Designing a minibinder for a Streptomyces anti-anti-sigma factor

The target is an anti-anti-sigma factor from Streptomyces.

Target sequence: MLGQTLLVTLQGELQDAVAGQLQDDIVSRIAAGPVTGVVIDITGVDIVDSYLGRVLAEIASSARLMAARTVLAGMRPAVAITLAELGLTLPGLRTALDVGRALALLSHSPPTGSPPHPGRAHHADLC

Starting binder sequence: SEEEKIERLKEFLKSESGADIKIRIKKIGKSQAFYMIIELKDDNIEEVILIKKLFNAFIKKILQ

The predicted pose of the binder on its target:
């Protein structure tokens, strides 16, 4: 069976205990099944402290050991500045502007990722 | 209660996606932080975007 991708989306302010619980849930799920990709969406996260930054890096390392790739999506400028000031480079963790681009990154690996969709701009649901 | 609202959200998201997906949602402490883990099937990017939008909107209402 083909591997799965996990989408992890965070909302709110994450305290240290929360980051640890998140790490356990993700790592346990990767270990339990054929997971080949993880997208961590932090669009809804305004503040990242050094603990959360380290947890994200550890998640990426653990996933890599289990043959899964991790993409961090939706990093806000304030979060990027904070990580840089803390000296956290997140080695082995790719980034993408949003979840859609992160998923495309994971699916565009050889051999035949889906071609990029031009989008569905024509919609009657605007109103 | 919040637990009932979360369970209704899970049912709603599954019905809107039209797909057999697994969703885990956890509420975290007094900070009212949430995360959701979705196990994706192949090529469901449009459904993923919809699910994420609905989750975020729901969490905003709970946090009010």
């Amino acid at each position: 069976m083909l591997g799965q991708t996990l989408l992890v989306t965070l909302q709110g302010e994450l305290q240290d205990a929360v980051a640890g619980q998140l790490q356990d849930d993700i790592v346990s799920r990767i270990a339990a099944g054929p997971v080949t990709g993880v997208v961590i969406d932090i669009t809804g996260v305004d503040i990242v402290d050094s603990y959360l930054g380290r947890v994200l890096a550890e998640i990426a390392s653990s996933a890599r050991l289990m043959a899964a790739r991790t993409v961090l999506a939706g990093m806000r400028p304030a979060v990027a500045i904070t990580l840089a000031e803390l000296g956290l480079t997140l080695p082995g963790l790719r980034t993408a502007l949003d979840v859609g681009r992160a998923l495309a990154l994971l699916s565009h690996s050889p051999p035949t990722g889906s071609p990029p969709h031009p989008g569905r701009a024509h919609h009657a649901d605007l109103c | 209660s919040e637990e009932e609202k979360i369970e209704r959200l899970k049912e709603f998201l599954k019905s809107e996606s039209g797909a057999d997906i697994k969703i885990r949602i956890k509420k975290i402490g007094k900070s009212q932080a949430f995360y959701m883990i979705i196990e994706l099937k192949d090529d469901n990017i449009e459904e993923v975007i919809l699910i994420k939008k609905l989750f975020n909107a729901f969490i905003k209402k709970i946090l009010q």

All structures and binding effects described here come from computation, not measurement.

1. The starting binder is the first baseline. In its second strand, Tyr35 rests against target Leu10, Leu22 and Asp25 and hydrogen-bonds to Asp25. What does Y35S do? Prediction: Binding is about the same, and the baseline stays. Ser35 only grazes target Thr9, Leu10 and Leu22. New binder contacts with target Gln11 and Glu13 may offset the missing ring.

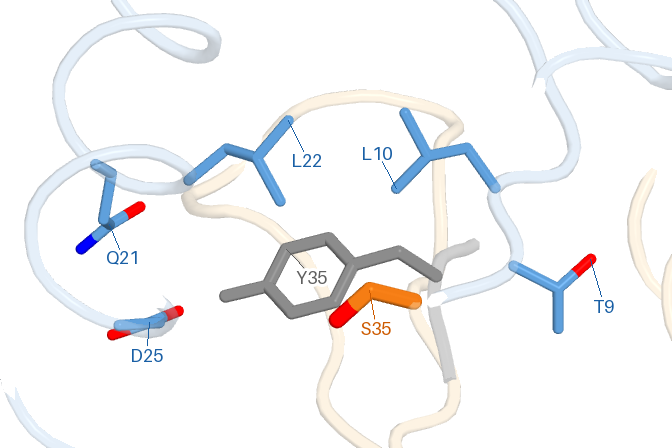
Y35S beside target Thr9, Leu10, Gln21, Leu22 and Asp25, with the old side chain in gray, the new one in orange and target residues in blue. Dashes in these pictures mark polar contacts in a single prediction; the description keeps to bonds found in a majority of the models.

2. Glu46, in the binder's second helix, has no lasting contact with the target. How does the mutant E46F fare? Prediction: It comes out level with the baseline and is not kept. Phe46 finds no steady partner either, which probably explains the tie, although elsewhere binder Lys22 gains a salt bridge to target Asp25.

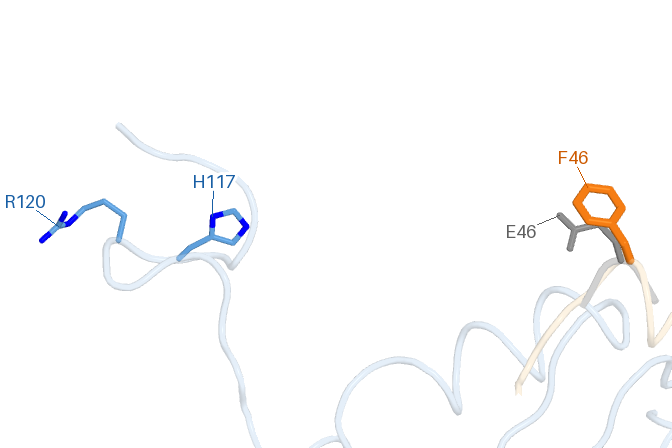
E46F, shown with target His117 and Arg120.

3. What if the same binder residue, Glu46, with no regular partner on the target, undergoes E46Y? Prediction: No real change is expected, so Glu46 remains. The tyrosine also makes no persistent contact. With an acid and two aromatics performing alike, this position seems to contribute little to the interface.

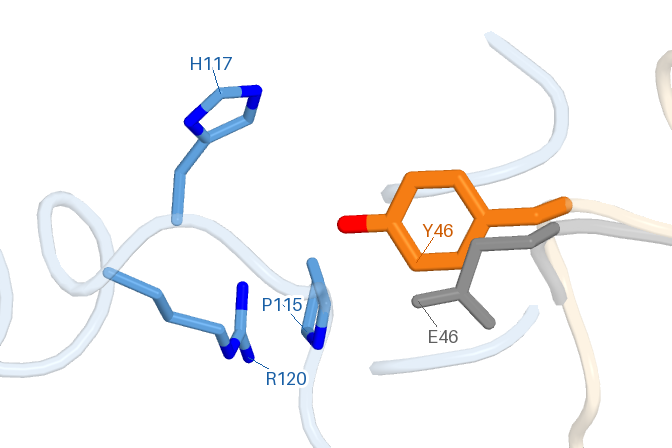
E46Y, shown with target Pro115, His117 and Arg120.

4. Met36, in the binder's second strand, pairs its backbone with that of target Thr9 and packs against the same residue. What follows from M36Y? Prediction: The mutant is predicted to bind about as well as the baseline, which stands. Tyr36 preserves both interactions, suggesting that another large side chain can do methionine's job. Binder Phe34 gains contact with target Gln11, while binder Phe55 loses its contact with Thr9.

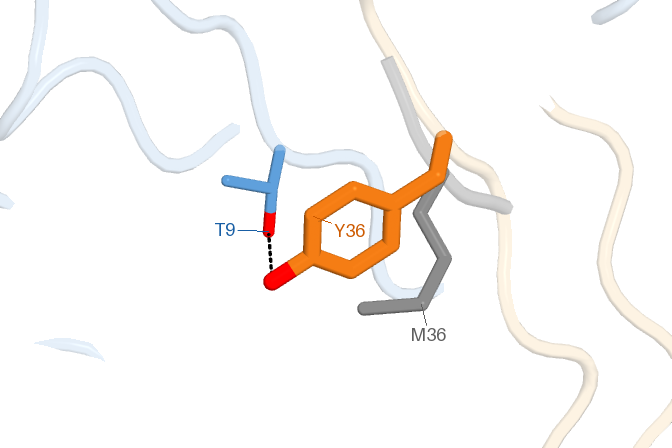
M36Y next to target Thr9.

5. Binder Tyr35 touches target Leu10, Leu22 and Asp25, with a hydrogen bond to the last. How does Y35A compare with the baseline? Prediction: There is neither a predicted gain nor a loss, and the edit is dropped. Ala35 merely brushes the target, and binder Ile37 loses contact with Asp25. The ring looks well engaged yet appears dispensable, perhaps because backbone pairing on either side holds the strand in place.

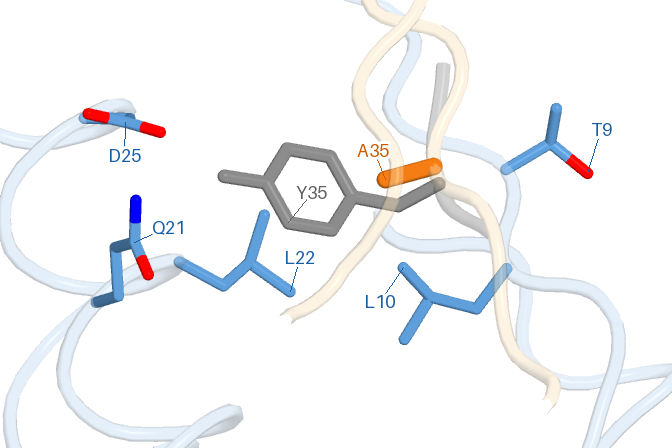
Y35A among target Thr9, Leu10, Gln21, Leu22 and Asp25.

6. Lys26, in the binder's first strand, forms a salt bridge with target Asp25. Ile38, in its second, has a backbone hydrogen bond and packing with target Leu7. What do K26E and I38V do together? Prediction: The mutant comes out ahead in the prediction and becomes the baseline. Glu26 trades the salt bridge for contact with target Val18, and Val38 keeps only the backbone bond. Binder Asp43 gains a hydrogen bond to target Thr5. These contacts do not clearly explain the gain, and neither edit can be credited alone.

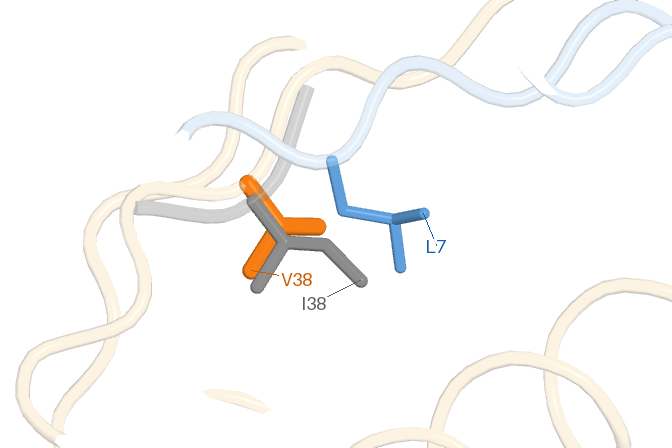
I38V next to target Leu7.

7. Leu40, in the binder's second strand, pairs backbones with target Thr5 and lies against Thr5 and Leu7. What is the effect of L40F? Prediction: This mutant is predicted to bind far more tightly and is the new baseline. Phe40 keeps those interactions and also reaches Leu103 on a target helix. The larger ring probably fills the nonpolar space between the target's strand and helix more completely. Farther away, binder Lys27 gains a backbone hydrogen bond to target Gln21.

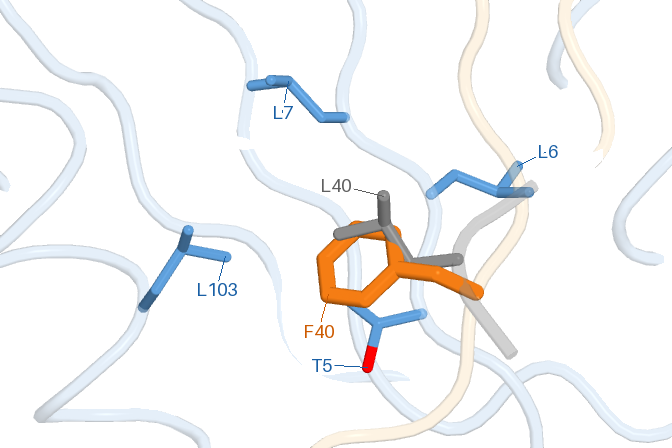
L40F with target Thr5, Leu6, Leu7 and Leu103.

8. Binder Met36 meets target Thr9 through both backbone pairing and packing. What happens with M36S? Prediction: A large predicted loss follows, so Met36 stays. Ser36 holds the backbone bond but gives up the packing. The binder also loses the salt bridge from Arg24 to target Asp25 and the bond from Lys27 to target Gln21. Since tyrosine is tolerated here, side-chain bulk is probably what serine lacks.

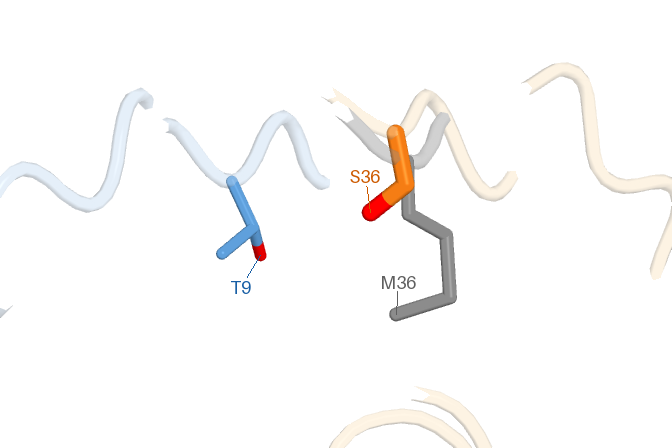
M36S next to target Thr9.

9. Lys30 sits in the loop between the binder's strands, without a steady target contact. What does K30V do? Prediction: The edit is expected to hurt a great deal and is discarded. Val30 does not engage the target either, but the backbone bond from binder Lys27 to target Gln21 disappears. Direct contacts cannot explain the result; a branched valine may favor a different loop shape and so displace its neighbors.

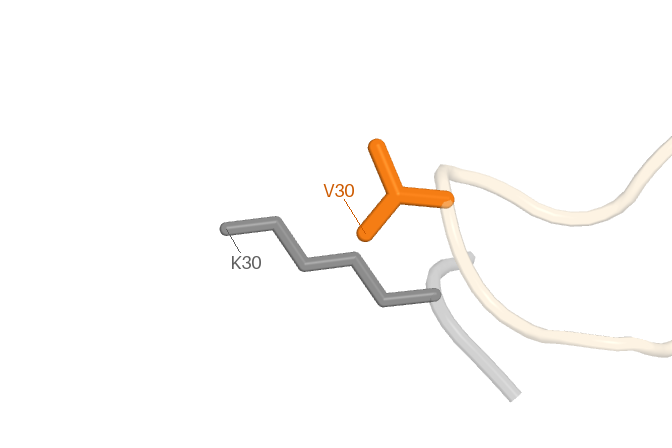
K30V, with no target residue near enough to be drawn.

10. Binder Lys27, in the first strand, makes a backbone hydrogen bond to target Gln21, and binder Phe34, in the second, pairs backbones with target Gln11. How do K27T and F34M fare together? Prediction: The mutant comes out far behind in the prediction, leaving the baseline as it is. Met34 keeps its backbone bond, whereas Thr27 has no lasting contact. Binder Arg24, Gln32 and Ala33 lose interactions with target Asp25, Glu13 and Gly12, respectively. The loop region may be unsettled, but either edit could be responsible.

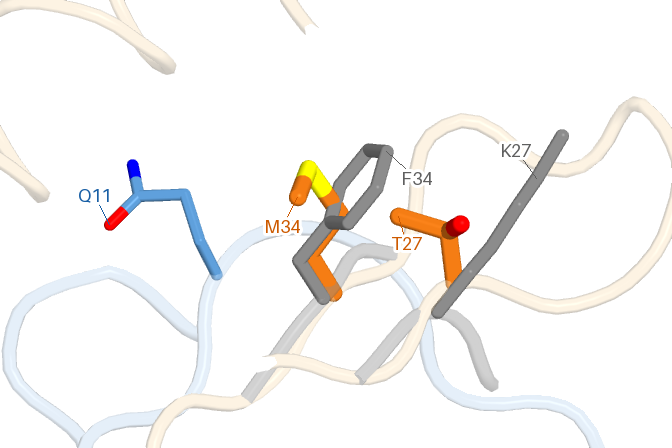
F34M and K27T, shown with target Gln11.

11. Binder Phe40 bonds to the backbone of target Thr5 and nestles against Thr5, Leu7 and Leu103. What results from F40V? Prediction: The mutant is predicted to bind much more weakly, and Phe40 is retained. Val40 touches the same residues, but binder Glu39 loses contact with target Leu6, as does binder Ile45 with Leu103. Reaching the same partners is apparently not enough: a small side chain likely fills the space less well than a ring.

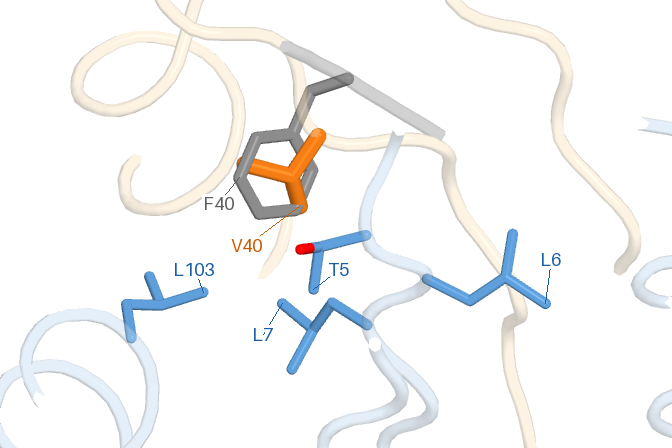
F40V with target Thr5, Leu6, Leu7 and Leu103.

12. The backbone of binder Phe34 is hydrogen-bonded to that of target Gln11. How does F34Y compare? Prediction: The edit is expected to help, and this mutant takes over as the baseline. Tyr34 makes the same backbone bond, and no contact is gained or lost elsewhere. The added hydroxyl might suit a partly exposed position, but the contacts offer no explanation.

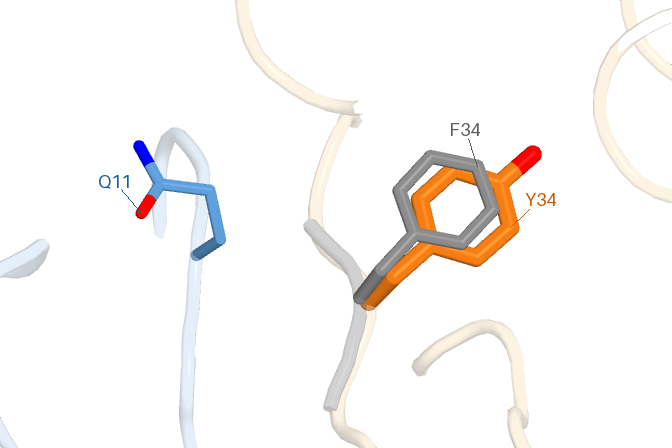
F34Y next to target Gln11.

13. Binder Lys30 has no regular target partner, while binder Met36 pairs backbones with target Thr9. What do K30V and M36S do in combination? Prediction: The predicted loss is large, and neither edit is kept. Val30 remains without a partner and Ser36 keeps the backbone bond. Binder Lys27 and Gly29 lose their bonds to target Gln21, and binder Gln32 its bond to target Glu13. Each edit is predicted to hurt alone, and together they seem to loosen the loop's hold.

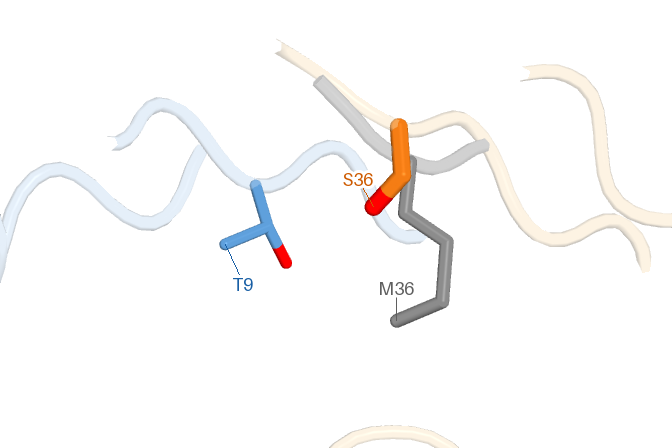
M36S, shown with target Thr9.

14. Ile45, in the binder's second helix, leans on target Leu103. What is the effect of I45M? Prediction: Computed binding hardly moves, and the baseline is unchanged. Met45 still meets Leu103, and binder Phe40 picks up contact with target Leu7. Either nonpolar side chain seems able to cover this part of the target helix.

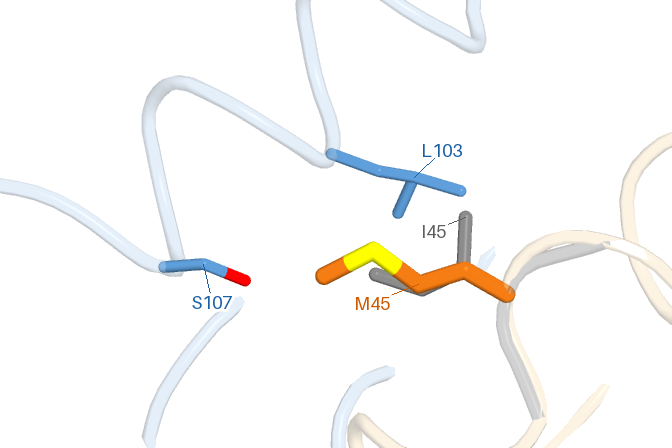
I45M with target Leu103 and Ser107.

15. Ile28, in the binder's loop, lies against target Val18. What happens with I28K? Prediction: Much weaker binding is predicted, so Ile28 stays. Lys28 still touches Val18, but binder Lys27 and Gly29 lose their backbone bonds to target Gln21, and binder Gln32 no longer pairs with target Glu13. A flexible, charged side chain is probably a poorer match for nonpolar Val18 and may let the loop shift.

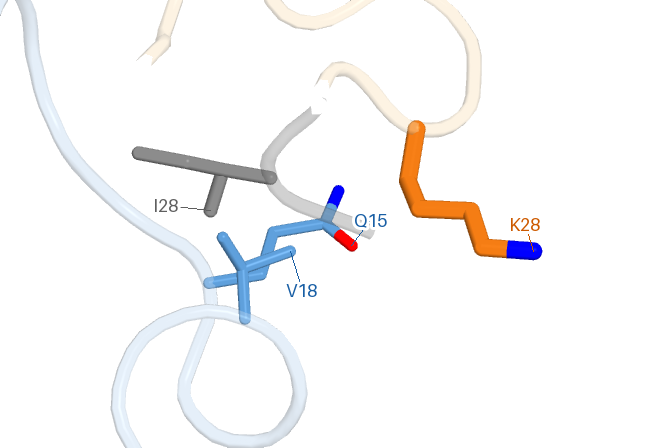
I28K with target Gln15 and Val18, the old binder superimposed on the new pose.

16. Binder Met36 pairs backbones with target Thr9. On the same binder strand, Glu39 touches target Leu6 and Arg29 and forms a salt bridge with the arginine. What do M36S and E39L do together? Prediction: This mutant falls far behind in the prediction and is set aside. It cannot be placed reliably on the target, so its contacts are unknown. Leucine cannot form the salt bridge, which may add to the damage, but M36S gives a large predicted loss even alone.

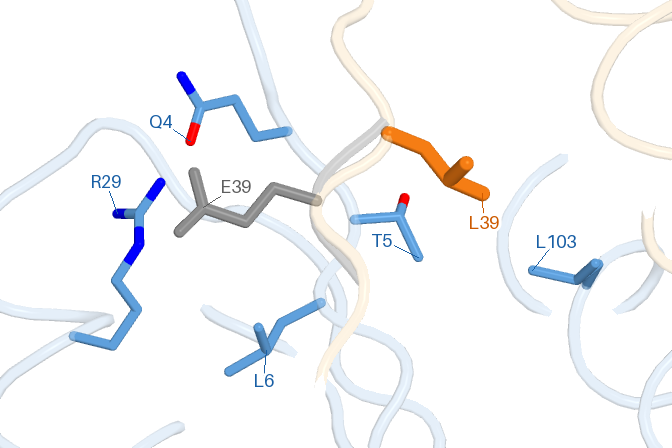
E39L, shown with target Gln4, Thr5, Leu6, Arg29 and Leu103.

17. Arg24, in the binder's first strand, forms a salt bridge with target Asp25. How does R24Q fare? Prediction: The mutant roughly ties with the baseline and is not carried forward. Gln24 hydrogen-bonds to target Asp25 and Arg29. An amide can both donate and accept hydrogen bonds, which suits this mixed-charge patch and plausibly makes up for the salt bridge.

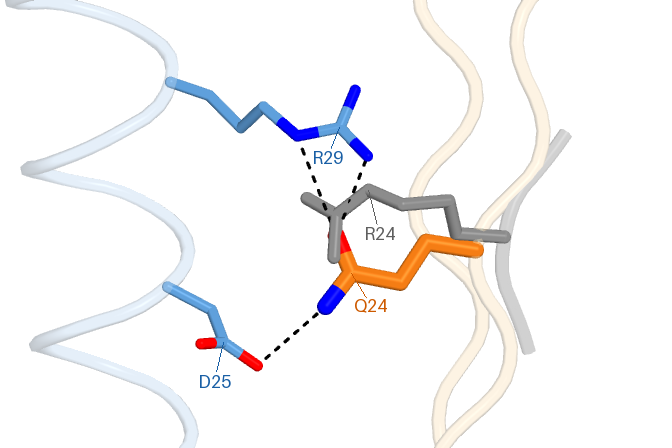
R24Q with target Asp25 and Arg29.

18. Lys52, in the binder's second helix, lies along target Leu7, Thr9 and Val99 and forms a salt bridge with target Asp41. What follows from K52N? Prediction: Little difference in binding is expected, and Lys52 remains. Asn52 still touches Leu7 and hydrogen-bonds to Thr9 and Asp41, while binder Asn56 also bonds to Asp41. These polar interactions probably compensate for the lost charge pair and reduced packing.

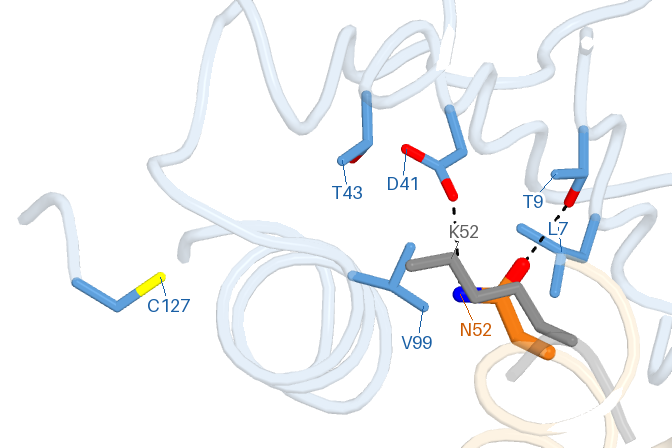
K52N among target Leu7, Thr9, Asp41, Thr43 and Val99.

19. Binder Tyr34 shares a backbone hydrogen bond with target Gln11. What does Y34H do? Prediction: The mutant comes out behind in the prediction, and the baseline holds. His34 keeps the bond, but binder Gln32 loses its pairing with target Glu13. The smaller, more polar ring may support this end of the strand less well.

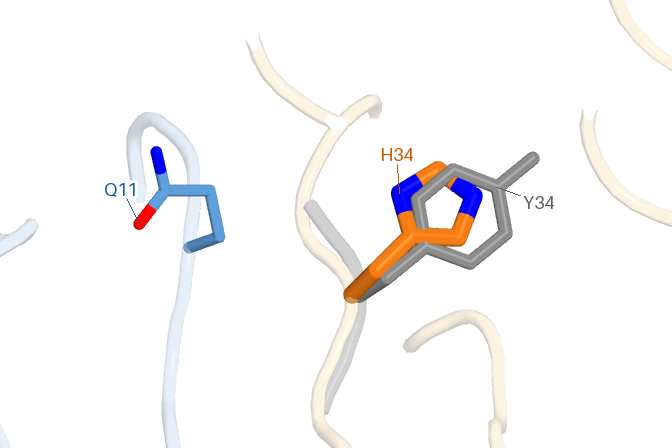
Y34H next to target Gln11.

The best design overall is mutant 12, which carries K26E, F34Y, I38V and L40F. It is predicted to bind far more tightly than the starting binder, and its interface is modelled with confidence.

Final binder sequence: SEEEKIERLKEFLKSESGADIKIRIEKIGKSQAYYMIVEFKDDNIEEVILIKKLFNAFIKKILQ

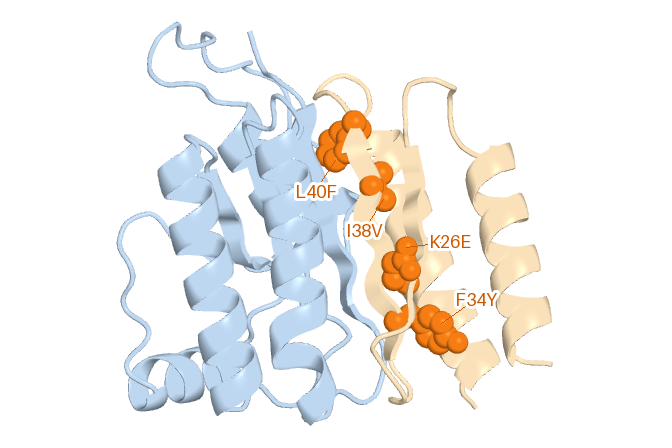
The final complex, with the target in pale blue, the binder in pale orange and the side chains that differ from the start as orange spheres.

The predictions favor a binder that lays a strand alongside the target's own, with the backbones of binder residues 32, 34, 36, 38 and 40 bonded to target Glu13, Gln11, Thr9, Leu7 and Thr5. Side chains matter even where their backbone bond survives. The clearest preference is at binder position 40, near target Leu103, where phenylalanine does far better than leucine or valine. Position 36 needs bulk, with methionine or tyrosine serving and serine best avoided. At position 34, tyrosine does better than phenylalanine or histidine.

The predictions also favor preserving the binder's loop, with nonpolar Ile28 against target Val18 and with Lys30, even though it has no steady contact. Lysine at 28 and valine at 30 are both to be avoided. Many of the predicted losses coincide with broken backbone bonds from this region to target Gln21 or Glu13.

Other binder positions allow more choice: isoleucine or methionine at 45 against target Leu103, arginine or glutamine at 24 beside target Asp25, and lysine or asparagine at 52 beside target Asp41. In the starting binder, position 35 tolerates small side chains and position 46 aromatic ones. Glu26 and Val38 are favored as a pair. Keeping binder Glu39 opposite target Arg29 is the cautious choice, although no mutant isolates its contribution.